Researcher: How does a nanobody grip a surface where acidic side chains sit among exposed leucines and alanines? Burying a carboxylate costs hydration, while covering hydrocarbon can pay. The target is the CRISPR-associated endoribonuclease Cas2 from a Planctomycetaceae bacterium.

Target: MSVWIAAYDIADDKRRSRVASVLLRLGQRIQDSVFVLHLEPEDLPALRLELGAELARDDLFDLYPVDQRGHRSQWRWQRPIDEYNPVIDLD

Starting nanobody, numbered sequentially: QVQLQESGGGLVQPGGSLRLSCAASGFTISEYYMRWYRQAPGEEREFVAFISSGYGITNYADSVKGRFTISRDNGKNTLYLQMNSLKPEDTAVYFCVARLEGGIDSWGQGTQVTVSS

Folding the sequences together gives this model.
Amino acid sequence: MSVWIAAYDIADDKRRSRVASVLLRLGQRIQDSVFVLHLEPEDLPALRLELGAELARDDLFDLYPVDQRGHRSQWRWQRPIDEYNPVIDLD
Amino acid sequence: QVQLQESGGGLVQPGGSLRLSCAASGFTISEYYMRWYRQAPGEEREFVAFISSGYGITNYADSVKGRFTISRDNGKNTLYLQMNSLKPEDTAVYFCVARLEGGIDSWGQGTQVTVSS
Repeated sequence: MSVWIAAYDIADDKRRSRVASVLLRLGQRIQDSVFVLHLEPEDLPALRLELGAELARDDLFDLYPVDQRGHRSQWRWQRPIDEYNPVIDLD
Repeated sequence: QVQLQESGGGLVQPGGSLRLSCAASGFTISEYYMRWYRQAPGEEREFVAFISSGYGITNYADSVKGRFTISRDNGKNTLYLQMNSLKPEDTAVYFCVARLEGGIDSWGQGTQVTVSS
């Protein structure tokens, strides 16, 4: 099991949705077009073929492995929880 | 509710054959990556065979390549492992594994295969 970052730029809505569906079965979305994947070695050839069937010539798709040291060194900025949203009184 | 139920294990002589089955419920096996793993006593789980979603692209551990065949019957929602030319080294508990949404593995309970003369 190894950790990978997948990132894409796909203009077509249908292709983008199908690519995201493939990636959701292998990991979690962390940005609109970025996923963290958990892959075994035998997953890579199958994933590349499945993506190749979906991607068009002008689409961009990148996979980056993240070794254990790199993963432990990750830095993340998360969208803050909106604690200041007013509560509308419905009474 | 996702369930995987292996069957078909048993005692077999070296050179013999067995066919393992893994009946799946709660999901459609052709839509997900499916695997067989095995674990011998005192050892870590070892990858055996893989079949992809869709077209069914297969891959095998070097130790079983040419002897074992992974397949599925989508009508029965069942995964198979045909094991030929069995060796004592193939003795293990065999597990069916599905990689489901979120990249989360669901494991069967395993079926024992014993290869002994």

Modeller: All structures and binding effects here are model predictions, not experimental findings.

Researcher: Do the binder mutations Y33->W, F50->L and L100->W strengthen or weaken the complex?

Modeller: They strengthen it greatly in the prediction. In CDR1, W33 gives up tyrosine's hydrogen bonds to target E50 and the L47 backbone, but lies against L26, D43, A46 and L47, a largely nonpolar patch suited to an indole. In CDR2, L50 keeps target E42 and leaves A46. CDR3 position 100 still only grazes target R25. Binder Y37 and S52 gain hydrogen bonds to E42 and E50, while R35 loses its E42 salt bridge. No mutation can take sole credit, and all three carry forward.

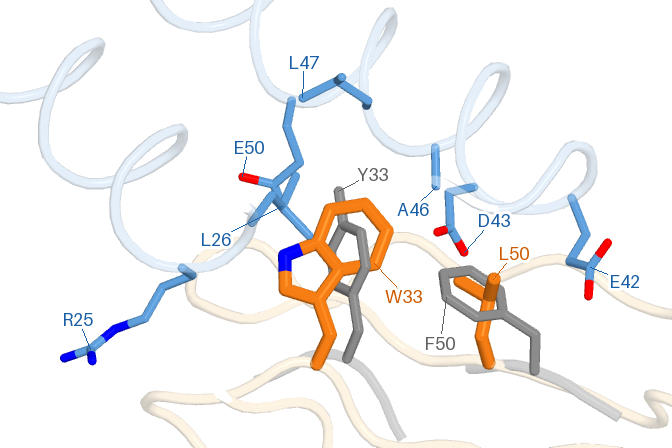
Y33->W and F50->L near target L26, E42, D43, A46 and L47, with old side chains gray, new ones orange and target residues blue. In every panel, a dashed line is a polar contact in that particular model; the discussion ignores those that don't recur across predictions.

Researcher: Before I order R35->I, S52->Y and Y55->F, do they hurt binding?

Modeller: Yes, predicted binding suffers badly, and no reliable pose emerges. They remove the groups behind binder R35's salt bridge to target D43, S52's hydrogen bond to E50 and Y55's to E54, so lost polar pairing is a plausible cause.

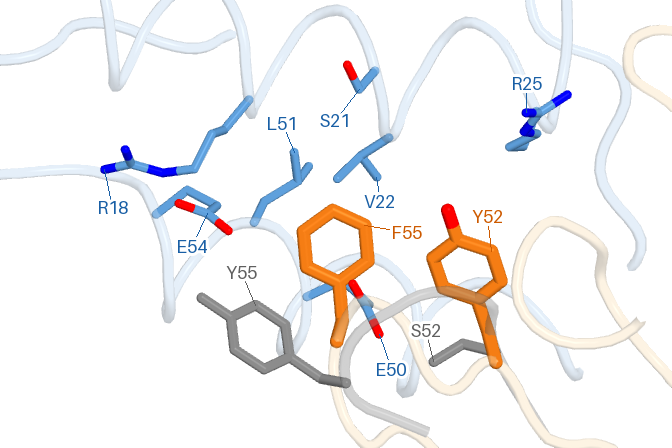
Y55->F and S52->Y overlaid on the earlier pose, near target R25, E50 and E54.

Researcher: Imagine the running best with only E31->L. How would affinity compare?

Modeller: Predicted affinity is comparable. This CDR1 residue bonds to target R25 through its backbone, which leucine does equally well. We keep E31.

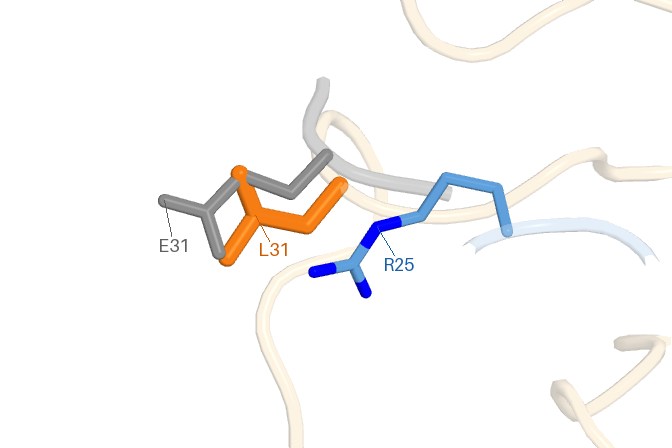
E31->L beside target R25.

Researcher: True or false: R35->I alone makes a weaker binder.

Modeller: True, much weaker in the model. The salt bridge to target D43 disappears, and isoleucine finds no lasting contact. A short hydrocarbon cannot offer that carboxylate a countercharge.

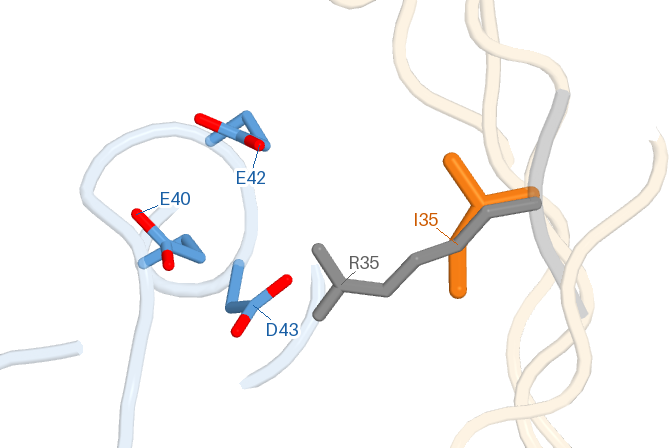
R35->I near target E40, E42 and D43.

Researcher: Does R35->F raise, lower or preserve binding?

Modeller: It lowers predicted binding, though less severely than isoleucine. The ring only brushes target D43. Both replacements suggest that this acidic patch needs arginine's charge and reach, so R35 stays.

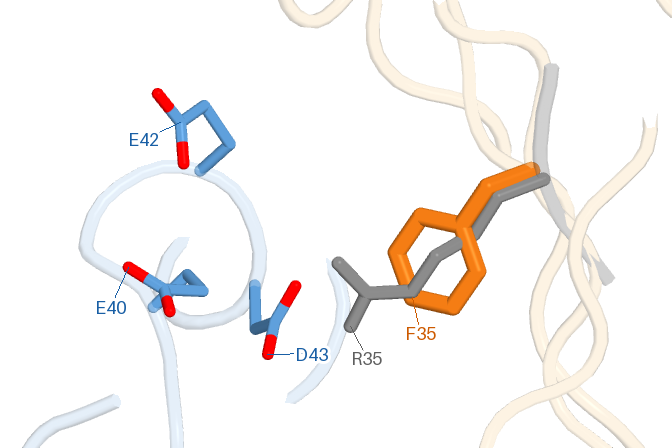
R35->F near target E40, E42 and D43.

Researcher: How would L50->F, I57->V and E101->D change the interaction?

Modeller: They would be expected to weaken it sharply, leaving the pose uncertain. Phenylalanine restores bulk beside target E42, valine trims a side chain covering A46, L49 and E50, and aspartate shortens a CDR3 residue that skims L24, R25 and G27. Their effects cannot be separated.

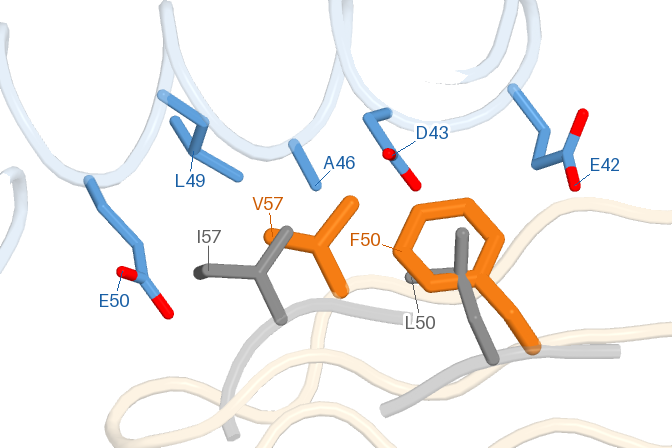
I57->V and L50->F near target E42, A46, L49 and E50.

Researcher: Do L50->F, G54->E and Y55->F strengthen or weaken the complex?

Modeller: They weaken it greatly in the model, with no dependable placement. Binder E54 would bring negative charge near target E50, and F55 lacks the hydroxyl for target E54. Either could matter, as could the larger residue at 50.

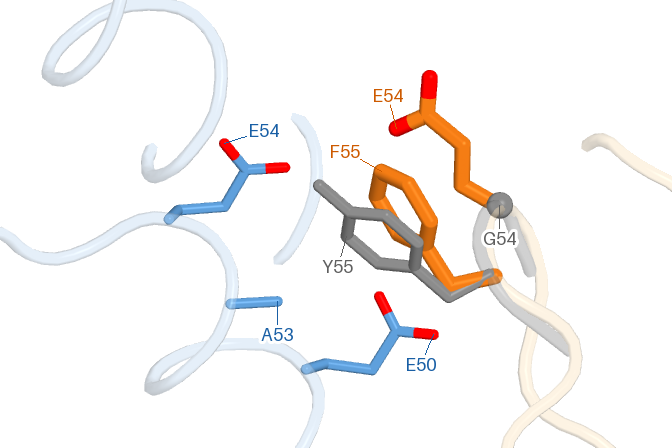
Y55->F and G54->E overlaid on the earlier pose, near target E50, A53 and E54.

Researcher: Before Y32->Q goes on the order sheet, does it hurt binding?

Modeller: No, it is predicted to be essentially neutral. In CDR1, Y32 rests against target R25 and hydrogen-bonds to it, whereas glutamine hardly reaches it. Binder R99 also loses its D43 salt bridge. New contacts from binder L50 to D43 and E101 to G27 may compensate. Y32 stays.

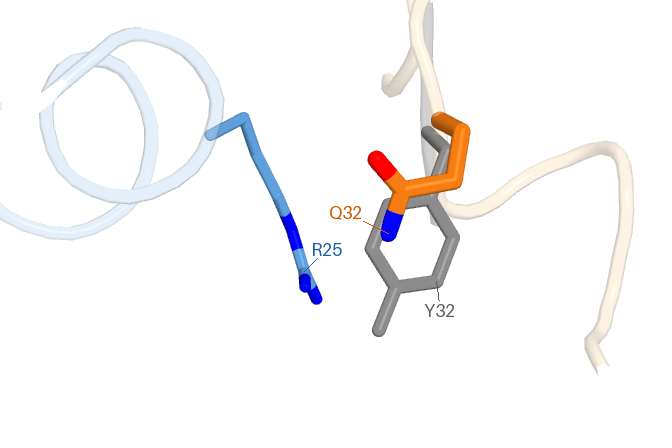
Y32->Q beside target R25.

Researcher: Suppose only G103->N differs from the running best. How does affinity compare?

Modeller: Predicted affinity is higher. Glycine in CDR3 merely skims target M1 and H38, while asparagine sits against H38 and hydrogen-bonds to it. That amide pairing probably explains the gain, which comes despite binder R99 losing its D43 salt bridge. N103 joins the running best, where R99 pairs with target E40.

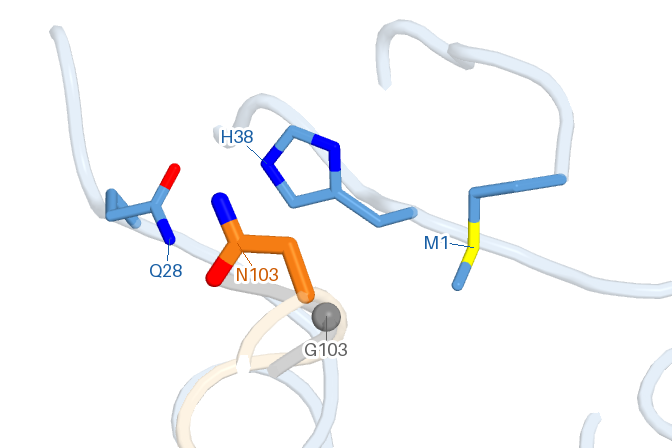
G103->N near target M1, Q28 and H38.

Researcher: True or false: Y55->W, N59->L and R99->L make a weaker binder.

Modeller: True, far weaker by prediction, with no trustworthy pose. Binder Y55 hydrogen-bonds to target E54, N59 to the E42 backbone, and R99 neutralizes E40. More hydrophobic replacements may leave those partners unsatisfied.

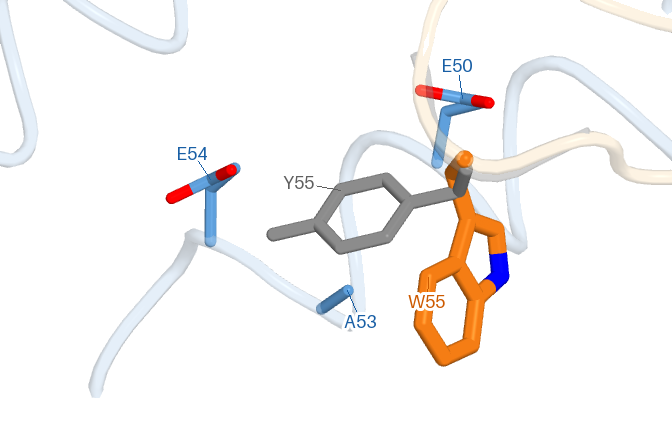
Y55->W overlaid on the earlier pose, near target E50, A53 and E54.

Researcher: Do Y32->T, Y55->V and I57->L raise, lower or preserve binding?

Modeller: They lower computed binding substantially. Binder T32 lets go of target R25, and V55 keeps E50 but loses A53 and E54. L57 retains isoleucine's partners, so the lost aromatic contacts are the likelier cause.

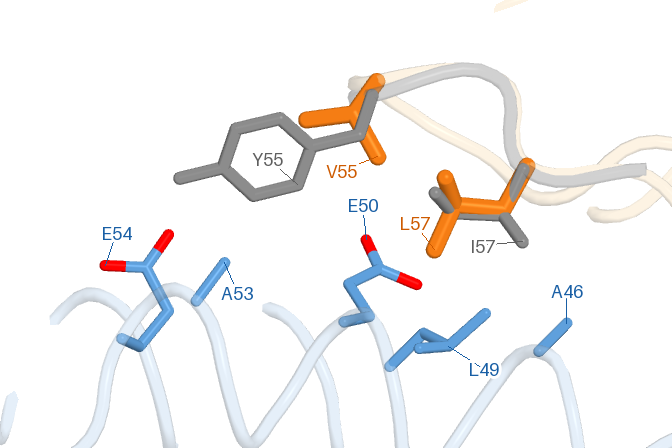
I57->L and Y55->V near target A46, L49, E50, A53 and E54.

Researcher: How would S53->P, I57->T and N59->W change the interaction?

Modeller: They would weaken it greatly, the model predicts. Binder P53 remains peripheral. T57 hydrogen-bonds to target E50 but leaves A46, and W59 trades the E42 backbone bond for contact with P45, A46 and L49. Meanwhile, binder W33 shifts from D43 toward V22 and R25, and Y55 loses its E54 bond. The new contacts apparently cannot repay that rearrangement.

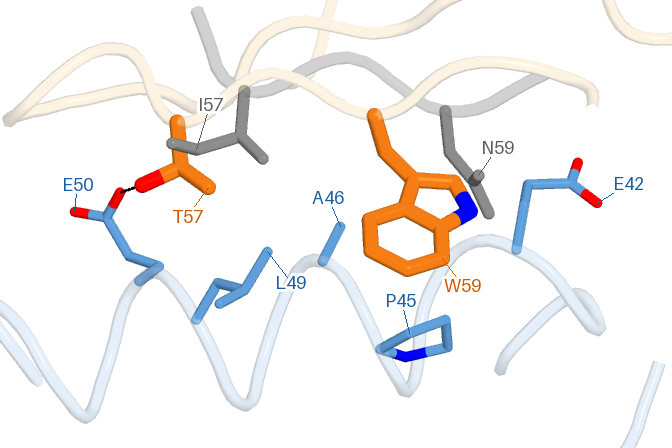
I57->T and N59->W near target E42, P45, A46, L49 and E50.

Researcher: Do L50->Y, R99->K and N103->K strengthen or weaken the complex?

Modeller: They weaken it severely in the prediction, and the pose is unresolved. Tyrosine may crowd target E42, lysine at 99 keeps the charge but changes the geometry facing E40, and lysine at 103 removes the amide that pairs with H38.

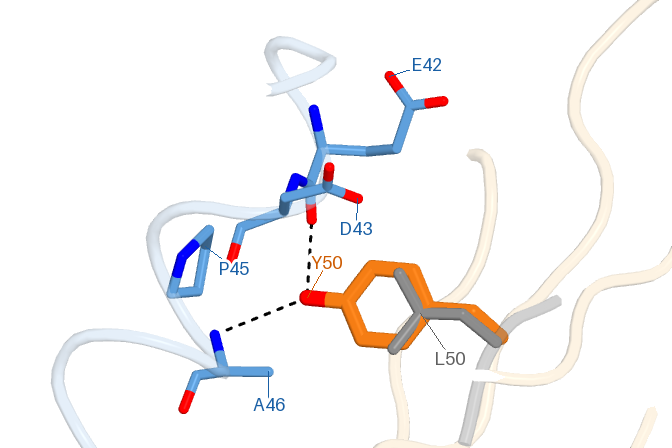
L50->Y near target E42, D43, P45 and A46.

Researcher: Before I order W33->Y, G56->F and R99->Q, do they hurt binding?

Modeller: Yes, expected binding drops steeply, without a credible pose. Tyrosine offers less surface to target L26 and L47, phenylalanine adds bulk to CDR2 near E50, and glutamine cannot form the E40 salt bridge. Any of these could contribute.

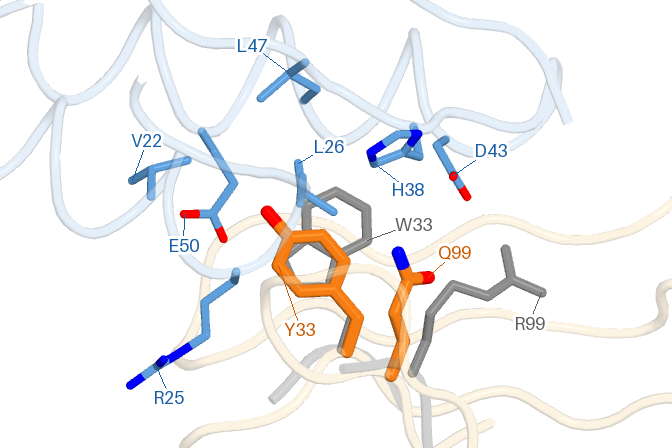
W33->Y and R99->Q overlaid on the earlier pose, near target L26, H38, D43 and L47.

Researcher: Imagine the running best with E31->D, N59->M and G102->D. How would affinity compare?

Modeller: Predicted affinity is much lower. Binder D31 keeps its backbone bond to target R25. M59 exchanges the E42 backbone bond for contact with P45 and A46, while D102 loses glycine's backbone bond to R25 and only grazes Q28. That CDR3 pairing may depend on glycine's flexibility, though this trial cannot isolate it.

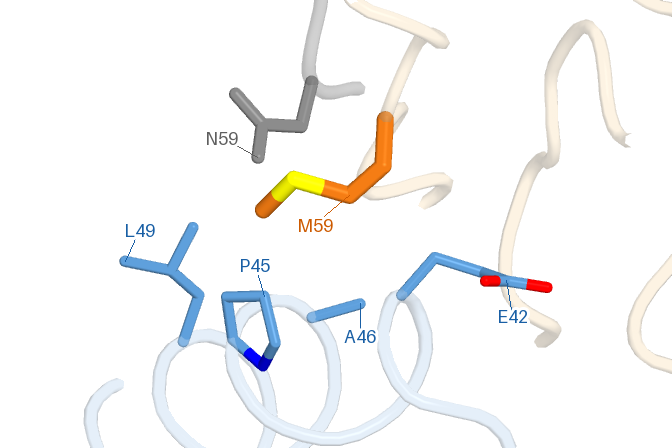
N59->M near target E42, P45, A46 and L49.

Researcher: True or false: Y32->L, L50->I and R99->L make a weaker binder.

Modeller: True, predicted binding is far weaker, and no pose is convincing. They remove the ring against target R25, change the branching beside E42 and take away E40's countercharge. Every variant replacing binder R99 fares poorly, but each carries other mutations too.

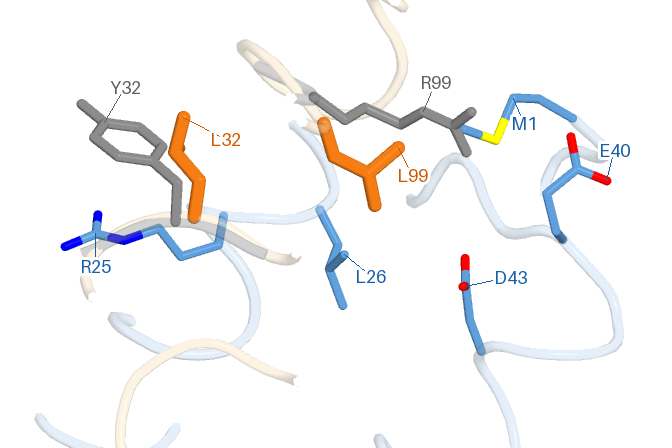
R99->L and Y32->L near target M1, R25, L26, E40 and D43.

Researcher: Which design comes out best, and what does this target want?

Modeller: The best carries Y33->W, F50->L, L100->W and G103->N. It has a confidently modelled interface and is predicted to bind far better than the start.

Final sequence: QVQLQESGGGLVQPGGSLRLSCAASGFTISEYWMRWYRQAPGEEREFVALISSGYGITNYADSVKGRFTISRDNGKNTLYLQMNSLKPEDTAVYFCVARWEGNIDSWGQGTQVTVSS

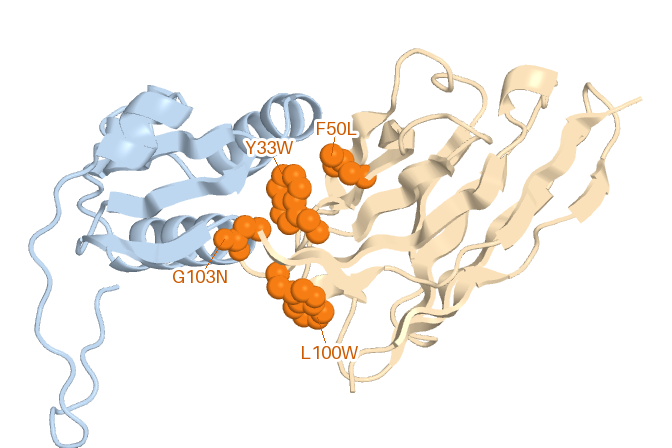
The final complex, with the target pale blue, the binder pale orange and side chains that differ from the start as orange spheres.

Modeller: The predictions favor nonpolar cover ringed by specific polar partners. Single mutations give the clearest support to binder R35 against target D43 and an amide at 103 against H38, while 31 and 32 tolerate the individual changes tried.

Grouped mutations suggest keeping binder W33 over target L26 and L47, leucine at 50 beside E42, and I57 over A46 and L49. They also favor S52 and Y55 as donors to E50 and E54, N59 for the E42 backbone, R99 for E40, and G102 for backbone pairing with R25. Avoid trading those polar partners for hydrophobic bulk, and be wary of adding acidic residues beside the target's own.